The starting design was a 123-residue nanobody (VHH) modelled against an acylphosphatase from an Acidobacteriota bacterium. It lay across the target's strands and neighbouring loops, using all three CDRs and part of its framework. All structures and binding effects described here came from computational prediction, not from experiments.

Target sequence: MVARRFLITGQVQEVGYRFFVLRAAARHQVLGTVTNHPDGSVEVIAEGDRQAMADFKNDLATGPMMAEVTDIDETDIPVTGLFRDFRVDH

Starting nanobody sequence: QVQLVESGGGLVQAGGSLRLSCAASGRTSSTLMMGWFRQAPGKERESVAAIFWRSGSAHYADSVKGRFTISRDNSKNTVYLQMNSLKPEDTAVYYCAAVDIGRRKSAPALVYWGQGTQVTVSS

Predicted complex (target, then binder):
Amino acid sequence: MVARRFLITGQVQEVGYRFFVLRAAARHQVLGTVTNHPDGSVEVIAEGDRQAMADFKNDLATGPMMAEVTDIDETDIPVTGLFRDFRVDH
Amino acid sequence: QVQLVESGGGLVQAGGSLRLSCAASGRTSSTLMMGWFRQAPGKERESVAAIFWRSGSAHYADSVKGRFTISRDNSKNTVYLQMNSLKPEDTAVYYCAAVDIGRRKSAPALVYWGQGTQVTVSS
């Protein structure tokens, strides 16, 4: 079990990115949240298996057709074990 | 550096309530989240609740959901844990923790811990 914070920049809001992230999290059995930031970036907090996290990150870098991901800042964070699903935070 | 000071612990009868406070000083604007952990004698430390600093979104362990509420004071660098309907099983040392994201890209987060406050629930 590992935990990561991803800060995704580029053309990533209003292009279906957060819904794409929800589907990717379900596919890889990753728990956590995704949130739009006011500056146009997207923040993802994720907990899951180490290999699942690597695969999930690859999906985040791809994004949906209309998105353009220019950078992902990845930070190791402590595992909390408090997430029961993956959802959009506002 | 961040310094965390817990308060509000004590002895209470089962069914009672306590409110824990965690005051943060020296905090930077890079705080990702703050939370509460607890450790009973002879047991592993466990997560109790966490709140994300930007969104205010709160998350709880199953064992406390519906009884405990984590919150923060927007005008202070303080988080609270309101503990209602306390049970003897809630007896533990409660620790506040803060997770800061450093300004350097890809660096690991920094974790700060308080000294802990004892909560004892008598039957």

Residues are numbered sequentially along each chain, not by an antibody scheme. Binder Leu32 and Phe52 packed against target Ile45, while binder Arg54 and Ser57 hydrogen-bonded to target His37 and Asp89. CDR3 followed the target from Asp71 to Pro78, and framework residues Ser47 and Asp62 engaged the target loop spanning Thr80 to Arg84. Each step edited the best design so far, called the reference, and was compared with it.

## Step 1: p.Ala109Lys

The CDR3 edit p.Ala109Lys was predicted to diminish binding sharply and was discarded. Binder Ala109 had formed a backbone-to-backbone hydrogen bond with target Asp76 and rested against target Ile77. With lysine, no reliable pose emerged. A long, charged side chain may not fit where two backbones approach so closely.

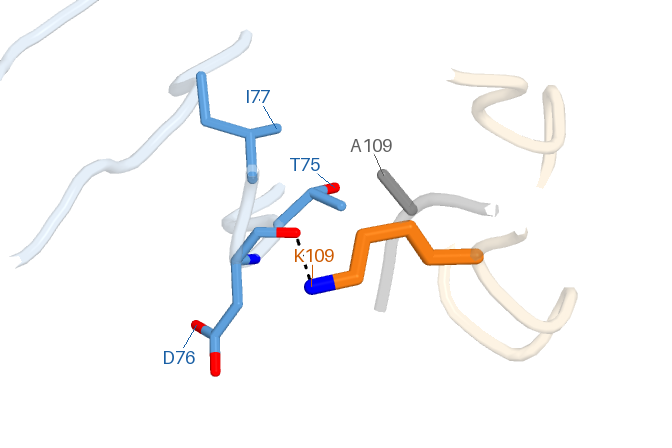
The p.Ala109Lys edit near target Thr75, Asp76 and Ile77, with the old side chain gray, the new one orange and target residues blue. In every panel, a dashed line is a polar contact in that particular model; the description keeps to bonds found in a majority of the models.

## Step 2: p.Leu32Ile/p.Ala109Asp

The pair p.Leu32Ile/p.Ala109Asp was far inferior by the score and was dropped. In CDR1, Ile32 kept leucine's contacts with target Arg5 and Ile77 but lost target Ile45. Binder Asp109 held no lasting contact, and binder Lys105 and Ser106 let go of target Asp71 and Asp73, although binder Ser55 gained some packing. An added negative charge may suit this acidic strand poorly, but neither edit was tested alone.

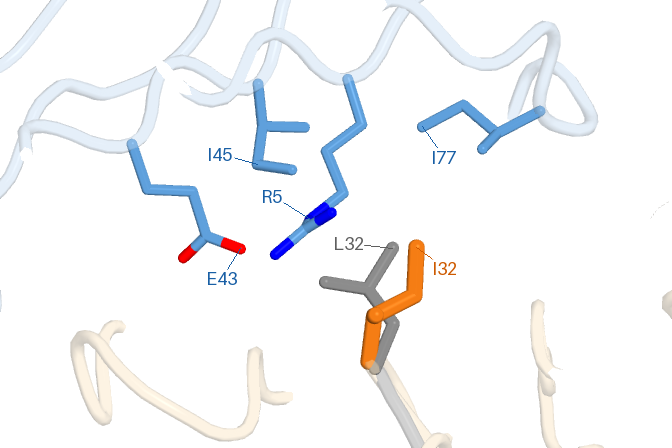
The p.Leu32Ile edit beside target Arg5, Glu43, Ile45 and Ile77.

## Step 3: p.Lys105Arg/p.Ser106Gly

Together, p.Lys105Arg/p.Ser106Gly were predicted to boost binding, and this design became the reference. Binder Lys105 had formed a salt bridge with target Asp71 and packed on Asp73. Arginine bridged both aspartates and hydrogen-bonded to the backbone of target Ile72, as its broad guanidinium group can serve several partners at once. Binder Gly106 gave up serine's backbone hydrogen bond to target Asp73. The richer network may have outweighed that loss, though glycine's flexibility could also have helped.

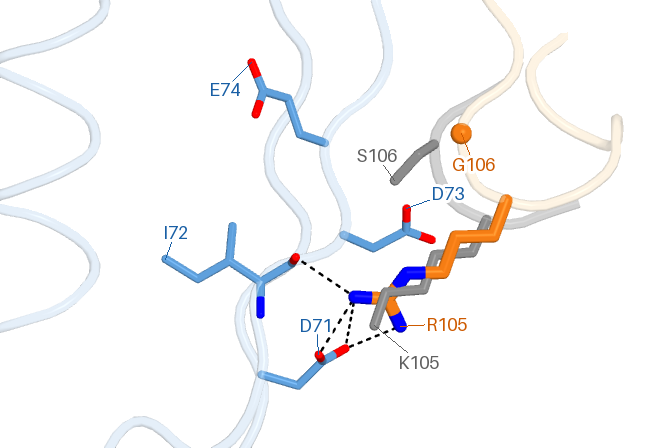
The p.Lys105Arg/p.Ser106Gly edits along target Asp71, Ile72, Asp73 and Glu74.

## Step 4: p.Ser57Arg/p.Arg105Gly

Predicted binding fell steeply with p.Ser57Arg/p.Arg105Gly, so the reference stood. In CDR2, Arg57 replaced serine's hydrogen bond to target Asp89 with a salt bridge, but brought its positive charge close to target Arg87. Binder Gly105 lost the whole network with target Asp71, Ile72 and Asp73, and binder Leu32 slipped off target Arg5. Both the repulsion and the missing anchor could have contributed.

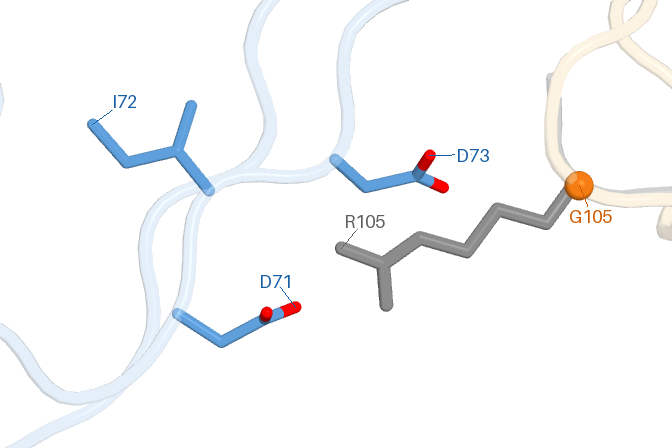
The p.Arg105Gly edit opposite target Asp71, Ile72 and Asp73.

## Step 5: p.Ala109Asn

On its own, p.Ala109Asn was far inferior by the score and was rejected. Asparagine hydrogen-bonded to target Thr75 and the Asp76 backbone, but alanine's backbone-to-backbone pairing and its packing on target Ile77 disappeared. Binder Arg105 also lost its salt bridge to target Asp73. The new polar bonds apparently could not replace a close fit along the strand.

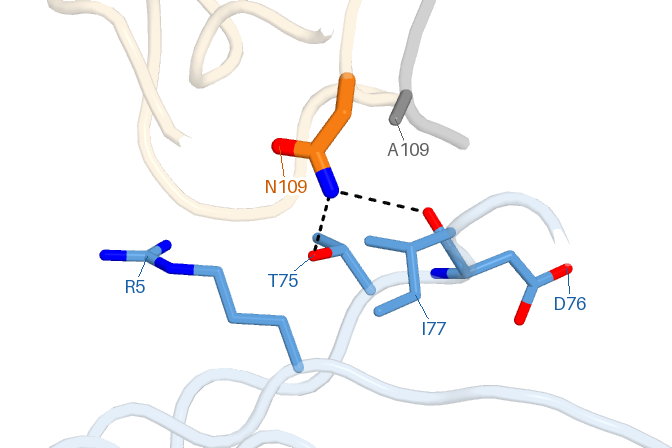
The p.Ala109Asn edit among target Arg5, Thr75, Asp76 and Ile77.

## Step 6: p.Ser55Thr/p.Ile101Leu

The edits p.Ser55Thr/p.Ile101Leu were superior by the score, and both were carried forward. In CDR2, Ser55 had only grazed target Asp89 and His90. Threonine, which keeps the hydroxyl and adds a methyl group, packed on both and hydrogen-bonded to Asp89. In CDR3, Leu101 touched target Arg5 and Thr75, where isoleucine in the reference had reached only Arg5. Binder Arg103 also gained contact with target Thr75. This step alone could not divide the credit.

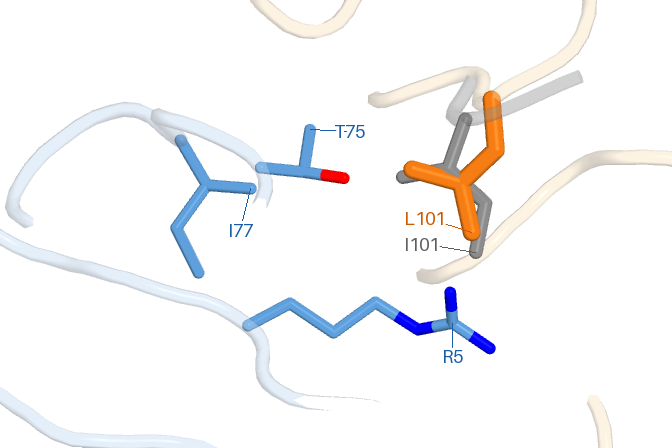
The p.Ile101Leu edit near target Arg5, Thr75 and Ile77.

## Step 7: p.Phe52Leu

A boost in predicted binding followed p.Phe52Leu, which joined the reference. Phenylalanine in CDR2 had packed on target Ile45 and Phe83, whereas leucine packed on target Thr33 and Ile45. Binder Met33 now reached target Ile45 too, and binder Thr55 reached target Thr35. A smaller aliphatic side chain probably let the surrounding loops settle closer to the strands.

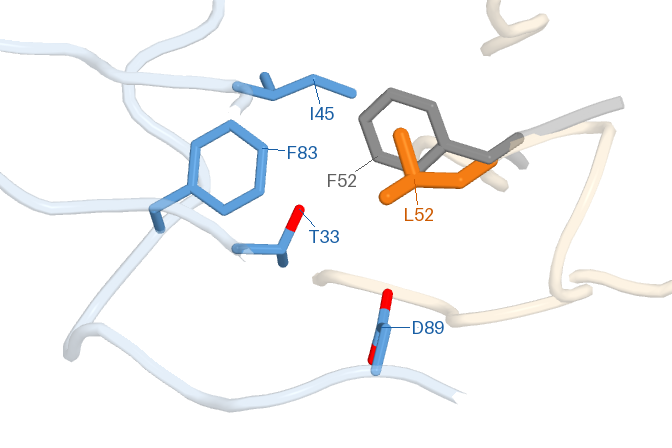
The p.Phe52Leu edit amid target Thr33, Ile45, Phe83 and Asp89.

## Step 8: p.Arg54Leu/p.Arg103Thr

With p.Arg54Leu/p.Arg103Thr, predicted binding was essentially unchanged, and the reference stayed. Binder Leu54 lost arginine's hydrogen bond to target His37 but packed on His37 and Pro38, perhaps an even trade. Binder position 103 had no stable contact in either the current reference or the variant.

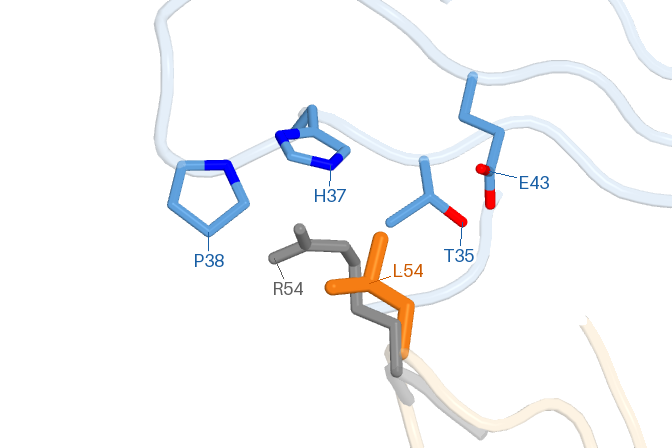
The p.Arg54Leu edit near target Thr35, His37, Pro38 and Glu43.

## Step 9: p.Leu32Asn/p.Ser57Asp

The combination p.Leu32Asn/p.Ser57Asp was predicted to diminish binding greatly and was set aside. Binder Leu32 had packed on target Arg5, Ile45 and Ile77, while polar asparagine merely brushed target Arg5, Glu43 and Ile45. Binder Asp57 put a negative charge beside target Asp89 in place of a hydrogen bond. The pose shifted, and binder Met33, Leu52 and Thr55 each lost packing. Lost hydrophobic contact and charge repulsion were both plausible causes.

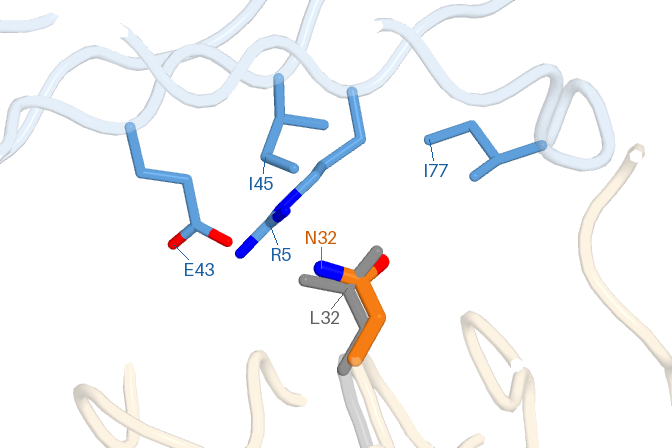
The p.Leu32Asn edit facing target Arg5, Glu43, Ile45 and Ile77.

## Step 10: p.Leu52Ile/p.Arg105His

By the score, p.Leu52Ile/p.Arg105His was level with the reference and did not replace it. Binder Ile52 preserved the packing on target Thr33 and Ile45. Binder His105 lost arginine's salt bridges and its bond to target Ile72, but hydrogen-bonded to and packed on target Asp73. Elsewhere, binder Ser57 gained a hydrogen bond to target Arg87, and binder Met33 left target Ile45. The full arginine network thus seemed dispensable in this setting.

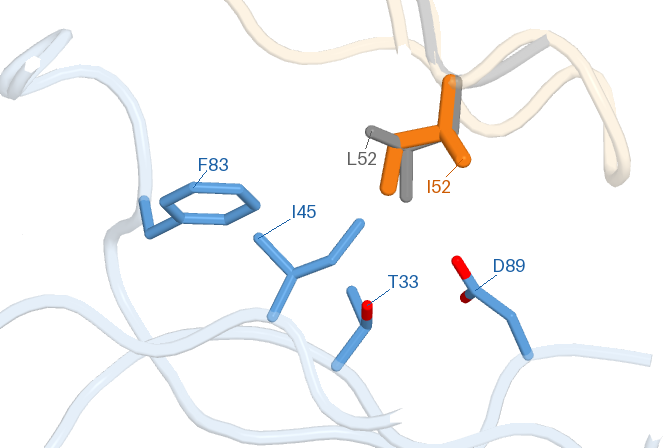
The p.Leu52Ile edit amid target Thr33, Ile45, Phe83 and Asp89.

## Step 11: p.Leu52Val/p.Arg105Lys

Predicted binding held about steady with p.Leu52Val/p.Arg105Lys, and neither edit was kept. The shorter binder Val52 retained target Ile45 but lost Thr33. Binder Lys105 kept the salt bridge to target Asp71 and the packing on Asp73, while binder Thr55 lost its bond to target Asp89 and its contact with His90. The thinner contacts did not explain the even result.

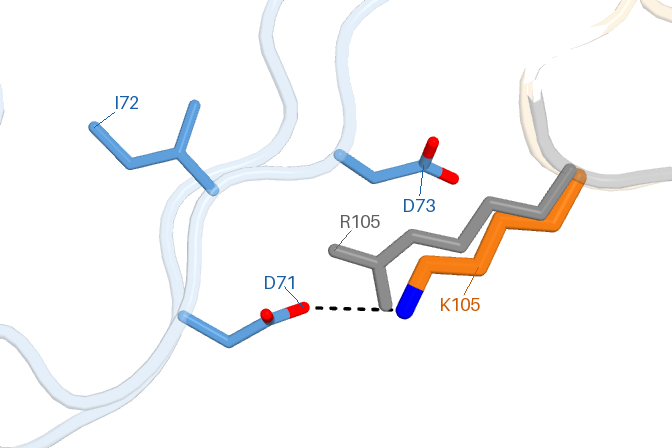
The p.Arg105Lys edit opposite target Asp71, Ile72 and Asp73.

## Step 12: p.Ala50Arg/p.Val99Tyr

The design with p.Ala50Arg/p.Val99Tyr was inferior by a wide margin in the score and went no further. In CDR2, Ala50 had scarcely reached target Leu82, whereas arginine packed on Leu82 and Phe83. In CDR3, Tyr99 added target Thr80 to valine's contact with Pro78. However, binder Met33 lost target Ile45 and binder Leu52 lost target Thr33. The added bulk may have propped the surfaces apart, or arginine's charge may have suited its hydrophobic neighbours poorly.

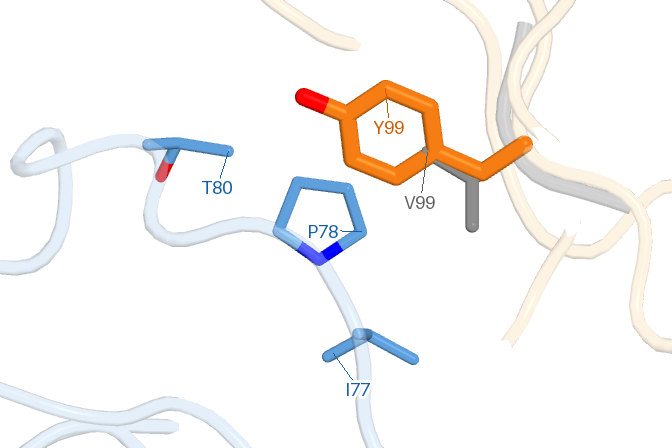
The p.Val99Tyr edit beside target Ile77, Pro78 and Thr80.

## Step 13: p.Met33Ile/p.His59Arg

The edits p.Met33Ile/p.His59Arg made little difference to the score and were not adopted. In CDR1, Ile33 lost methionine's contact with target Ile45. In CDR2, His59 had packed on target Leu82 and Phe83 and hydrogen-bonded to Arg87. Arginine kept the packing and formed a salt bridge with target Asp89, but lay against the like-charged Arg87, and binder Thr55 lost its bond to Asp89. Gains and losses may have cancelled.

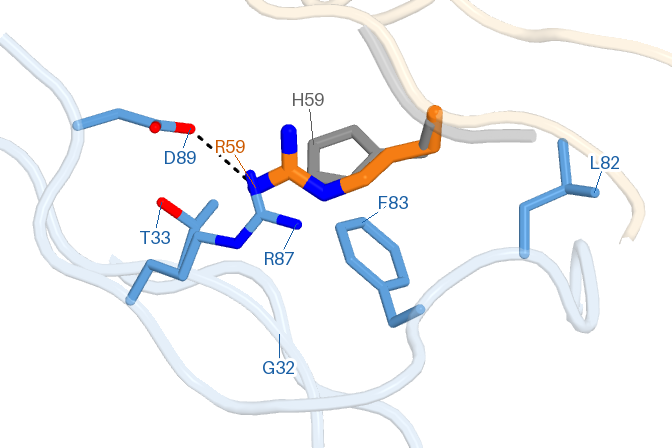
The p.His59Arg edit near target Thr33, Leu82, Phe83, Arg87 and Asp89.

## Step 14: p.Arg105His/p.Ala109Pro

The pair p.Arg105His/p.Ala109Pro was predicted to diminish binding, leaving the reference in place. Binder His105 made only a hydrogen bond to target Asp73. Binder Pro109 packed on target Thr75, Asp76 and Ile77, but the backbone bond to Asp76 was gone, consistent with proline's lack of an amide hydrogen. Binder Met33 and Leu101 also lost packing. Because His105 was tolerated in step 10, proline was the likelier cause, though it was not isolated.

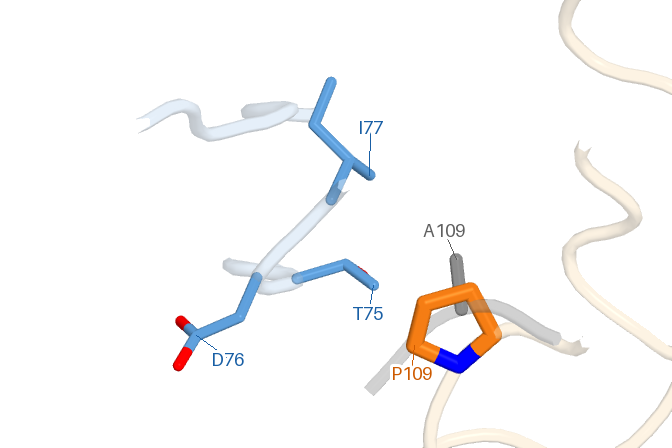
The p.Ala109Pro edit along target Thr75, Asp76 and Ile77.

## Step 15: p.His59Ile

No appreciable change in predicted binding came from p.His59Ile, and histidine was retained. Isoleucine still packed on target Leu82 and Phe83 but could not hydrogen-bond to target Arg87. Binder Leu52 and Thr55 lost contact with target Thr33 and Thr35, respectively. Covering the hydrophobic pair, as histidine, arginine and isoleucine all did, appeared to matter more than the polar bond.

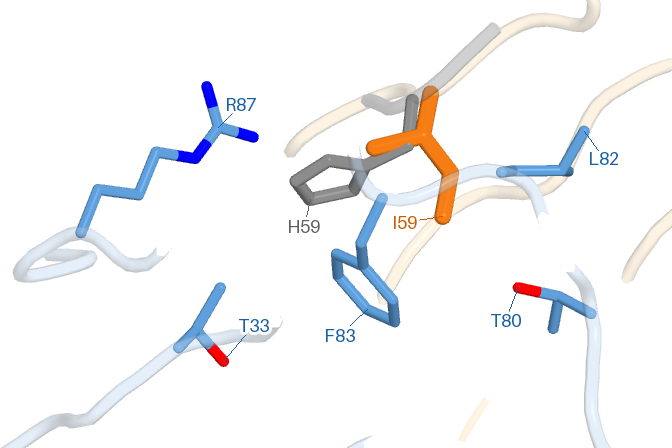
The p.His59Ile edit near target Thr33, Thr80, Leu82, Phe83 and Arg87.

## Step 16: p.Leu101Ile

The reversion p.Leu101Ile scored about the same as the reference, which kept leucine. Both isomers packed on target Arg5 and Thr75. This suggested that the gain in step 6 owed more to binder Thr55, although position 52 had changed in the meantime.

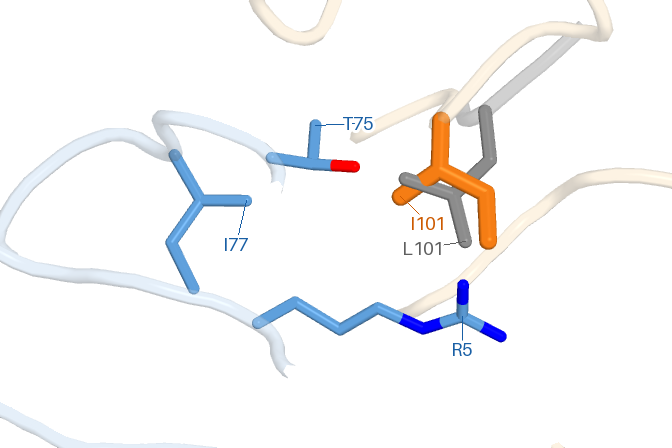
The p.Leu101Ile edit near target Arg5, Thr75 and Ile77.

## Step 17: p.Met33Phe

For p.Met33Phe, the predicted effect on binding was neutral, and methionine stayed. Phenylalanine packed on target Thr80 instead of Ile45, while binder Thr55 lost target Thr35. With step 13, this suggested that binder position 33 could take several hydrophobic shapes without needing to reach Ile45.

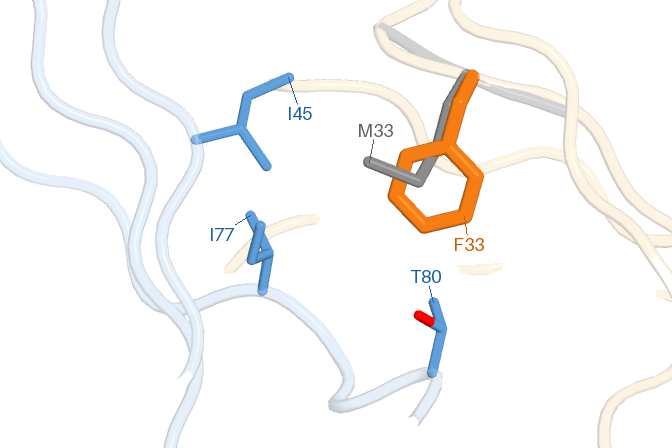
The p.Met33Phe edit beside target Ile45, Ile77 and Thr80.

## The final design and the target's preferences

The best design was the one from step 7, carrying p.Phe52Leu/p.Ser55Thr/p.Ile101Leu/p.Lys105Arg/p.Ser106Gly. It was far superior to the start by the score, and its interface was predicted with confidence.

Final nanobody sequence: QVQLVESGGGLVQAGGSLRLSCAASGRTSSTLMMGWFRQAPGKERESVAAILWRTGSAHYADSVKGRFTISRDNSKNTVYLQMNSLKPEDTAVYYCAAVDLGRRRGAPALVYWGQGTQVTVSS

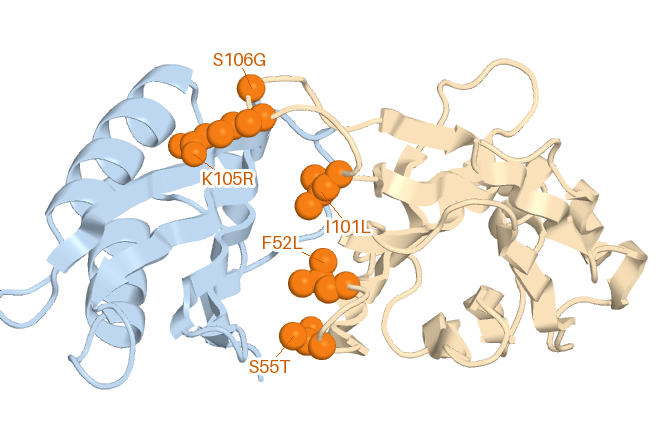
The whole final complex, with the target pale blue, the binder pale orange and the side chains that differ from the start as orange spheres.

The predictions favored compact hydrophobic side chains over the target's strands. Binder Leu32 covered target Arg5, Ile45 and Ile77, and leucine or isoleucine served at binder position 101. At binder position 52, leucine outperformed phenylalanine, with isoleucine and valine tolerated in paired edits.

Along the target's acidic strand, the predictions favored alanine at binder position 109, its backbone paired with target Asp76; every design that replaced it fared worse. Binder position 105 appeared to need a side chain able to engage target Asp71 or Asp73. Arginine made the fullest network, though lysine and histidine were accommodated. Near target Asp89, the favored residues were small hydrogen-bond donors, binder Thr55 and Ser57. Binder positions 33, 54, 59 and 103 were more forgiving, with every residue tried at 59 still covering target Leu82 and Phe83. The framework contacts of Ser47 and Asp62 persisted but were never tested.

The predictions argued against larger or polar residues at binder position 109. From paired edits, and so less certainly, they also argued against a polar residue at 32, a charge at 57, glycine at 105 and added bulk at 50 and 99.